# Editing a minibinder against a bacterial stress responsive A/B barrel domain

Target, a bacterial stress responsive A/B barrel domain: MKAPPKIMIYHLVWFKLNEEISRDEIAELEANLKEMTPQIPQIIELEAGEDFSGRSRGFSFGLSVKFASREDSQIYDKHEAHQAFIAKSRKFWTDVMALDFEV

Starting binder: MSEEEKERIRAALDELRNYLDDFRRNGRIPKEPPFYMDVSGGGRDDPEAFEFVLEMAIDTLERMLEN

This is the structural model for those sequences.
Amino acid sequence: MKAPPKIMIYHLVWFKLNEEISRDEIAELEANLKEMTPQIPQIIELEAGEDFSGRSRGFSFGLSVKFASREDSQIYDKHEAHQAFIAKSRKFWTDVMALDFEV
Amino acid sequence: MSEEEKERIRAALDELRNYLDDFRRNGRIPKEPPFYMDVSGGGRDDPEAFEFVLEMAIDTLERMLEN
């Protein structure tokens, strides 16, 4: 019996953190993501952390999120917990980039 | 990560690499790419932003396959 192909949406995000950001502030950003994640059942997996690749041009904090469908990614985007995360955390970055793709 | 998921990530990598190669050789930014991008409220039509986001995505996917 053949299961239908599972479509997965990867939402990749990179933040350019404030130049003078402290270690405590980075830990708070990570904690805010940990607080948000269990409130949004559409998140299949979320990983986050610092990336110090020389090619990052200051976008040193990365986030990846997996969704089962584009509909689920849209639910995440509008979710109250996601909006609360942004409201608490946007003070920590000056710029953000994102790329979404199907796998 | 399952082998099936890895193969799908490899296919996505090949696709992103093709778009990046085309941009570097020909200056093309696709009108209807099979991916969505956003840069601090900027558009995907900015050539430097387009190249950089693809570079970051390729690097990220490569690291996922190594772990």

Every structure and outcome here comes from computational prediction, and none is measured in an experiment.

## The helices and their charged contacts

Problem: Binder Arg63, in the second helix, forms a salt bridge with target Asp51. What does arginine 63 to glutamine do?

Solution: The prediction is about level with the starting design, which remains the reference until a variant beats it. Gln63 only grazes target Asp51 and Ser53, so the bridge appears dispensable.

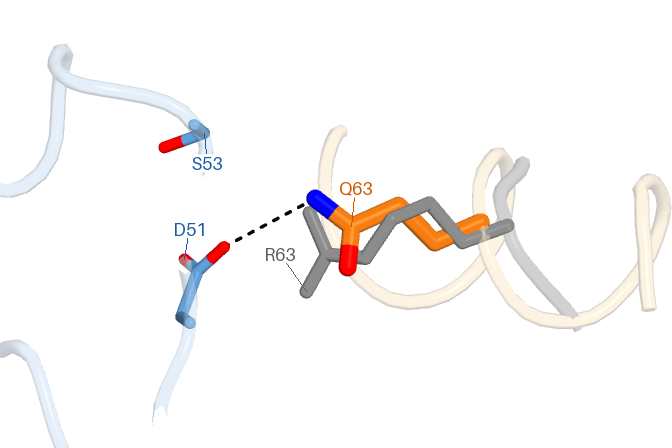
Arginine 63 to glutamine near target Asp51 and Ser53, with the old side chain gray, the new one orange and target residues blue. Each close-up shows one of several predicted models, with close polar atoms joined by dashes; the description keeps to bonds found in a majority of the models.

Problem: In the first helix, binder Glu5 hydrogen-bonds to target Tyr10 and pairs with target Lys66. In the second, Phe52 rests on target Ser56, Arg57, Phe59 and Met97, and Leu61 on target Phe101. What follows from glutamate 5 to tyrosine, phenylalanine 52 to glutamine and leucine 61 to arginine?

Solution: The modelled interface deteriorates sharply, leaving no reliable placement for the binder. Losing a charge pair and nonpolar packing together may explain it.

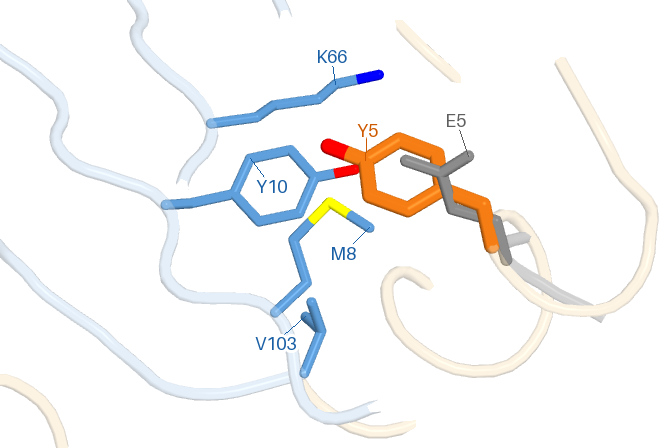
Glutamate 5 to tyrosine, overlaid on the earlier pose, with target Met8, Tyr10, Lys66 and Val103.

Problem: Binder Met37, in the strand, lightly touches target Ala98 and Leu99. How does methionine 37 to aspartate fare alongside glutamate 5 to alanine, at the position facing target Tyr10 and Lys66?

Solution: This variant comes out far behind, and its binding geometry is uncertain. Alanine cannot make glutamate's polar bonds, and aspartate may put a charge in greasy surroundings. Either could be responsible.

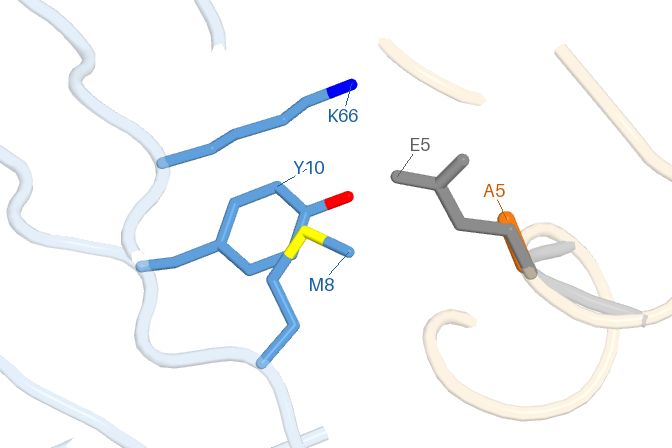
Glutamate 5 to alanine, overlaid on the earlier pose, with target Met8, Tyr10 and Lys66.

## The loop before the strand and the flanking helices

Problem: Binder Phe35, just before the strand, covers target Leu99 and Phe101. What happens with phenylalanine 35 to threonine?

Solution: It falls behind in the prediction. Thr35 makes a backbone hydrogen bond to target Arg70, but binder Tyr36 and Asp38 lose their backbone pairing with target Asp100 and Ala98. The ring probably helps hold the strand in place.

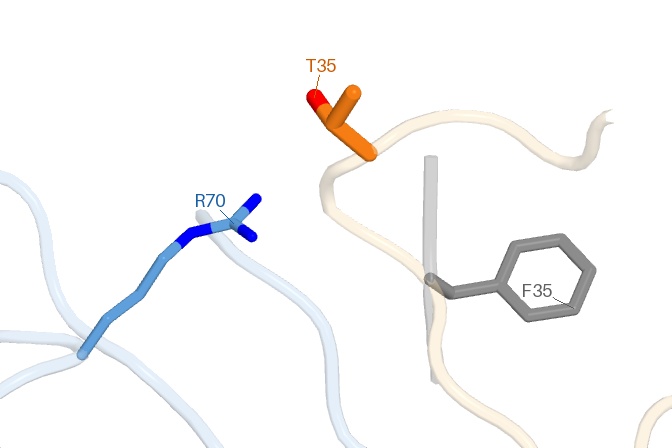
Phenylalanine 35 to threonine near target Arg70, with the old binder overlaid on the new pose.

Problem: What does glutamate 5 to isoleucine do alone, at the binder position that bonds with target Tyr10 and Lys66?

Solution: The modelled interface deteriorates. Ile5 hardly reaches either partner, and the distant bridge from binder Arg63 also disappears. Glutamate's carboxylate seems to matter, since it can both accept a hydrogen bond and offset lysine's charge.

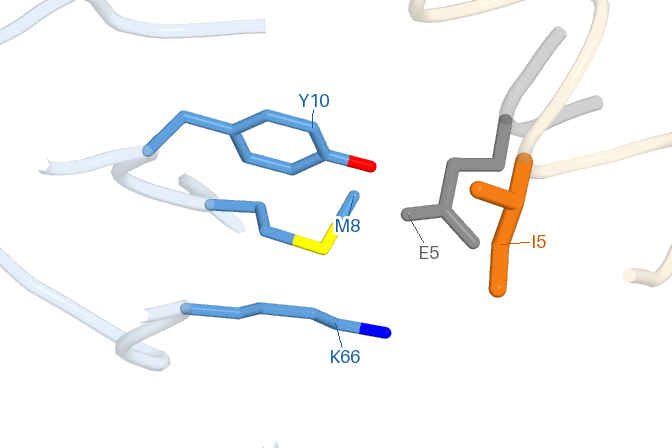
Glutamate 5 to isoleucine beside target Met8, Tyr10 and Lys66.

Problem: Binder Met56 lies against target Trp14 and Ser56, while Asp59 pairs with target Arg55 near the like-charged target Asp51. What comes of methionine 56 to glycine and aspartate 59 to phenylalanine, plus glutamate 5 to phenylalanine opposite target Tyr10 and Lys66?

Solution: The variant lands far behind, with no dependable pose. Glu5's bonds are again impossible, and glycine both removes packing and tends to loosen helices, so several causes are plausible.

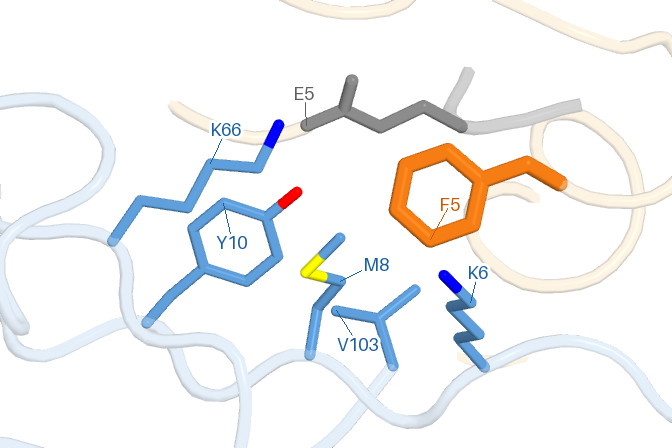
Glutamate 5 to phenylalanine near target Lys6, Met8, Tyr10, Lys66 and Val103.

Problem: Binder Arg8 leans on target Val103, Phe35 on target Leu99 and Phe101, and Val39 on target Met97. How do arginine 8 to leucine, phenylalanine 35 to arginine and valine 39 to alanine fare together?

Solution: They come out behind. The pose shifts, and Arg35 takes over Tyr36's backbone bond to target Asp100. Leu8 still meets target Val103, Ala39 moves to target Val96, and Glu5 loses its bond to target Tyr10. Removing the ring may again unsettle the strand, though this variant does not isolate it.

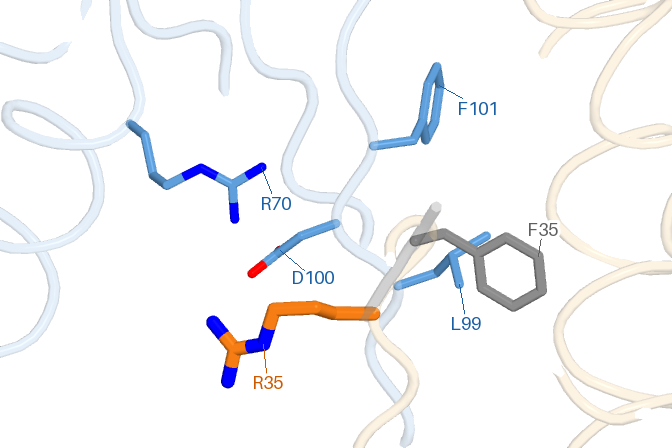
Phenylalanine 35 to arginine with target Arg70, Leu99, Asp100 and Phe101.

## The start of the second helix

Problem: Binder Val53 sits on target Met97 and Leu99. What is the effect of valine 53 to serine?

Solution: The prediction puts it behind the reference. Ser53 only skims those residues and target Trp14, and binder Ala57 loses contact with that tryptophan. A small polar group probably covers this greasy patch poorly.

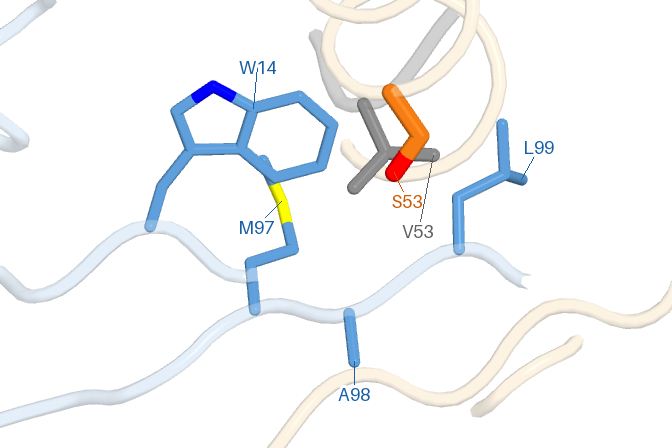
Valine 53 to serine near target Trp14, Met97, Ala98 and Leu99.

Problem: Next door, binder Phe52 touches target Ser56, Arg57, Phe59 and Met97. What about phenylalanine 52 to asparagine?

Solution: The modelled interface holds roughly steady. Asn52 hydrogen-bonds to target Arg57 and still touches target Met97, while binder Val53 gains target Trp14. These contacts may compensate for the ring.

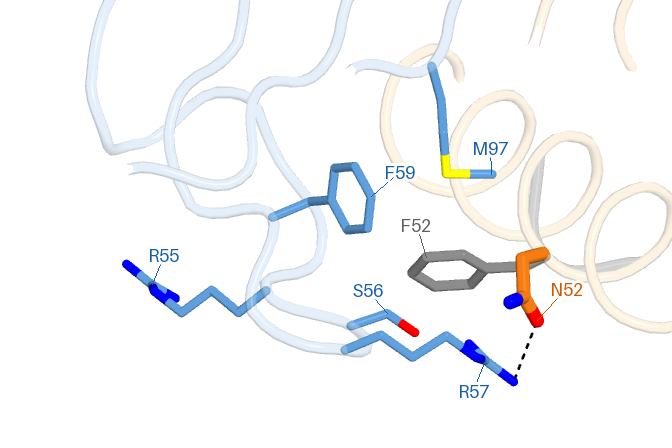
Phenylalanine 52 to asparagine with target Arg55, Ser56, Arg57, Phe59 and Met97.

## The strand and the packing beside it

Problem: Binder Ile9 contacts target Tyr10, and Tyr36 meets target Asp100 through both packing and a backbone bond. What do isoleucine 9 to leucine and tyrosine 36 to lysine bring?

Solution: The pair comes out ahead and becomes the reference. Leu9 reaches target Val103 as well as Tyr10, and Lys36 keeps the backbone bond. Binder Leu16 and Met37 now meet target Leu99, and Glu5 meets target Met8, although Arg63's bridge is lost. Broader nonpolar packing may explain the gain, which belongs to the edits jointly.

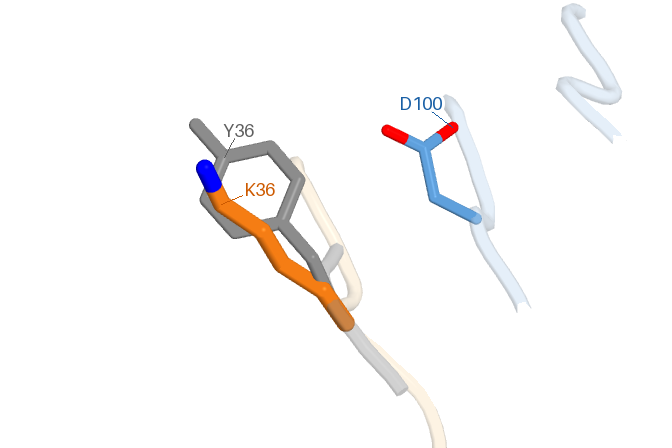
Tyrosine 36 to lysine beside target Asp100.

Problem: Binder Ala57, in the second helix, nestles against target Trp14. How does alanine 57 to leucine turn out?

Solution: The modelled interface deteriorates badly. Leu57 touches target Leu99 and Phe101 instead, while binder Glu5, Leu9 and Leu16 lose packing on target Met8, Tyr10 and Leu99, respectively. The extra bulk probably nudges the first helix out of position.

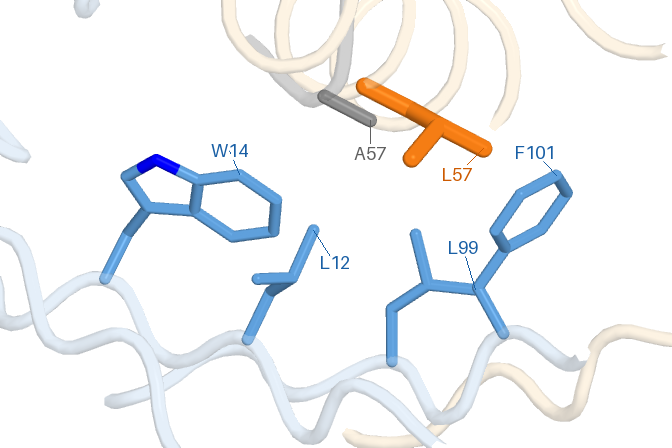
Alanine 57 to leucine among target Leu12, Trp14, Leu99 and Phe101.

Problem: Binder Phe35 covers target Leu99 and Phe101, Lys36 pairs with target Asp100's backbone, and Met64 touches target Tyr10. What results from phenylalanine 35 to lysine, lysine 36 to tyrosine and methionine 64 to tyrosine?

Solution: The prediction is essentially a tie, so the reference stays. Lys35 makes little contact, but Tyr36 spreads over target Ile9, Arg70 and Asp100 through Glu102. The strand slides, pairing Tyr36 with target Glu102 and Asp38 with target Asp100. Tyr64 adds a hydrogen bond to target Ser64. This alternative arrangement may offset the loss of Phe35.

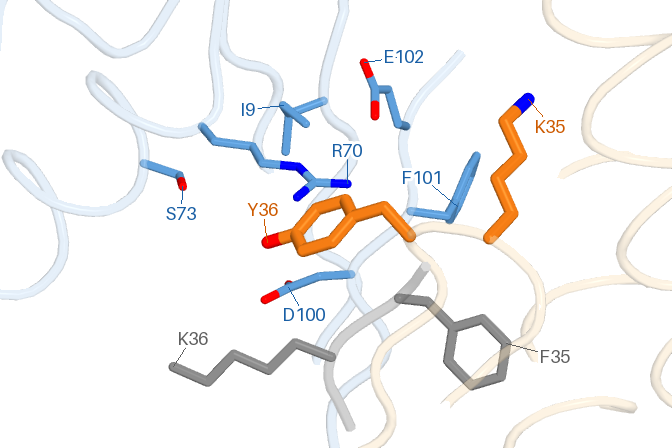
Lysine 36 to tyrosine and phenylalanine 35 to lysine, with the old binder overlaid on the new pose, near target Ile9, Arg70, Asp100, Phe101 and Glu102.

Problem: Binder Pro33, in the loop before the strand, has no lasting target contact. What does proline 33 to valine do?

Solution: The modelled interface improves, and the edit is carried forward. Val33 also stays off the target, while binder Ser40 gains a hydrogen bond to target Val96's backbone and Glu5 leaves target Met8. The contacts do not clearly explain the gain, though a freer loop might help the strand settle.

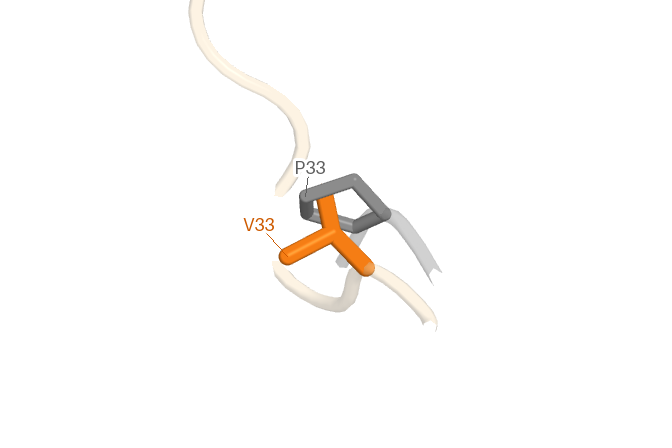
Proline 33 to valine, with no target residue close enough to draw.

Problem: Binder Phe23 and Ala49, in the first and second helices, lack steady target contacts, and Asp38 pairs with target Ala98's backbone. How do phenylalanine 23 to valine, aspartate 38 to glutamate and alanine 49 to glutamate fare?

Solution: This variant comes out ahead, and all three edits join the reference. Glu49 forms a salt bridge with target Arg57, Glu38 keeps the backbone bond, and Val23 remains away from the target. Binder Glu5, Ser40 and Phe52 add packing on target Met8, Val96 and Gly54, respectively. The bridge is a plausible contributor, but is not tested alone.

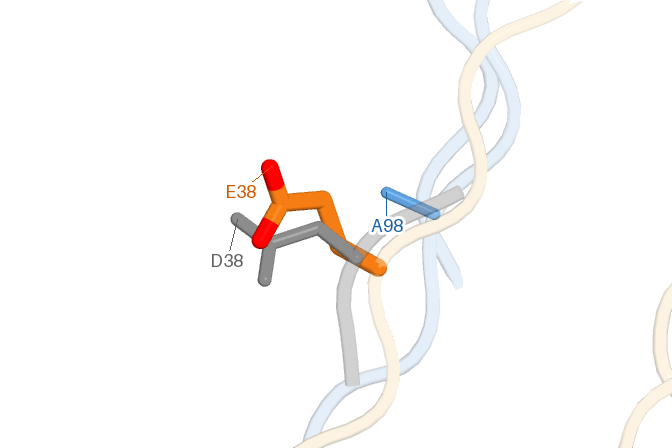
Aspartate 38 to glutamate beside target Ala98.

## The strand and its neighboring helices

Problem: Binder Val39 rests on target Met97, and Leu61 on target Phe101. What happens with valine 39 to methionine and leucine 61 to tyrosine?

Solution: The pair falls behind in the prediction. Tyr61 reaches target Leu12 as well as Phe101, but Met39 only brushes target Val96 and Met97. Binder Leu16 and Met37 leave target Leu99, and Ser40 loses its backbone pairing with target Val96. The larger side chains may disturb a close fit.

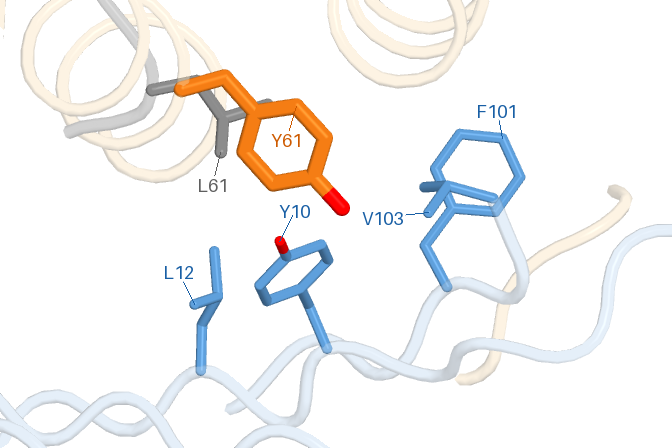
Leucine 61 to tyrosine with target Tyr10, Leu12, Phe101 and Val103.

Problem: Binder Lys36 and Glu38 pair with the backbone of target Asp100 and Ala98, and Glu49 bridges to target Arg57. What follows from lysine 36 to methionine, glutamate 38 to alanine and glutamate 49 to aspartate?

Solution: The modelled interface deteriorates. Both backbone bonds and the bridge survive, so the cause is unclear. Binder Asp59 again approaches the like-charged target Asp51, and packing on target Met8 and Val96 is lost, which may contribute.

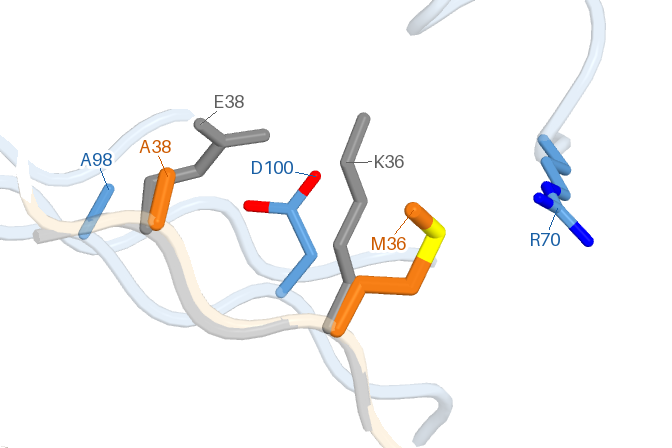
Lysine 36 to methionine and glutamate 38 to alanine near target Arg70, Ala98 and Asp100.

Problem: Binder Arg8 touches target Val103, Met37 lies on target Leu99, and Leu54 grazes that same leucine. How do arginine 8 to lysine, methionine 37 to valine and leucine 54 to glutamine do?

Solution: They come out far behind. Each keeps its partner, and modest shifts elsewhere, such as binder Leu9 trading target Val103 for Phe101, hardly explain so large a drop. Val37 or the polar Gln54 might weaken the binder's own core.

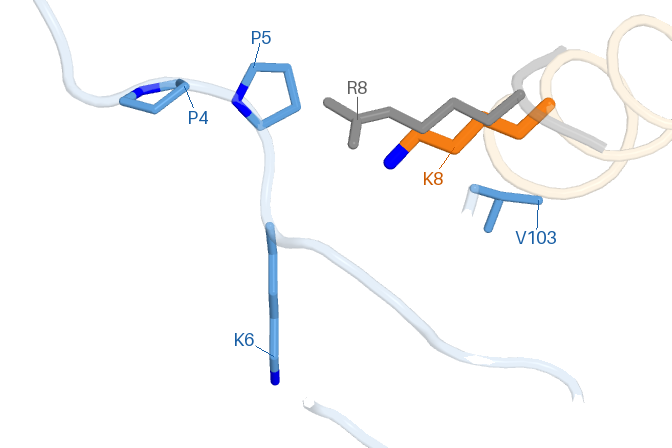
Arginine 8 to lysine with target Pro4, Pro5, Lys6 and Val103.

## What this target wants

The best design comes out far ahead of the start, with a confidently predicted interface. It carries Leu9, Val23, Val33, Lys36, Glu38 and Glu49.

Final binder: MSEEEKERLRAALDELRNYLDDVRRNGRIPKEVPFKMEVSGGGRDDPEEFEFVLEMAIDTLERMLEN

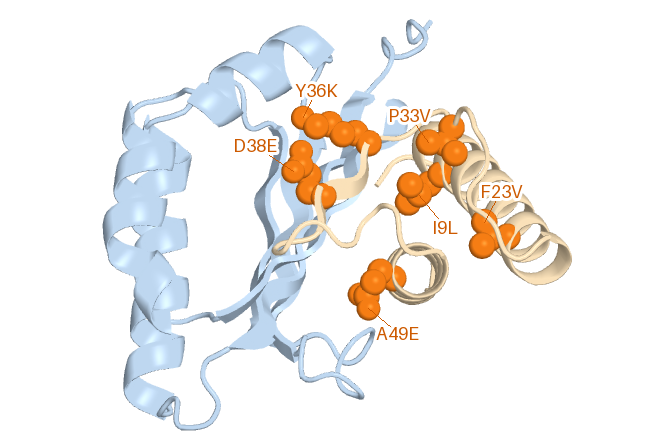
The final complex, with the target pale blue, the binder pale orange and side chains that differ from the start as orange spheres.

The predictions favor a binder strand whose positions 36, 38 and 40 pair with the backbone of target Asp100, Ala98 and Val96. Beside it, they favor nonpolar cover: binder Phe35 on target Leu99 and Phe101, Val53 on target Met97 and Leu99, and a small Ala57 against target Trp14. The best model also places binder Leu9, Met37, Val39, Met56 and Leu61 on this largely hydrophobic face, though their individual contributions are untested.

Among polar contacts, the predictions favor binder Glu5 facing target Tyr10 and Lys66. Glu49 opposite target Arg57 belongs to a successful combination, while binder positions 52 and 63 tolerate asparagine and glutamine, respectively. The predictions argue against replacing Glu5, making position 53 small and polar, enlarging Ala57, or removing Phe35 without compensating contacts.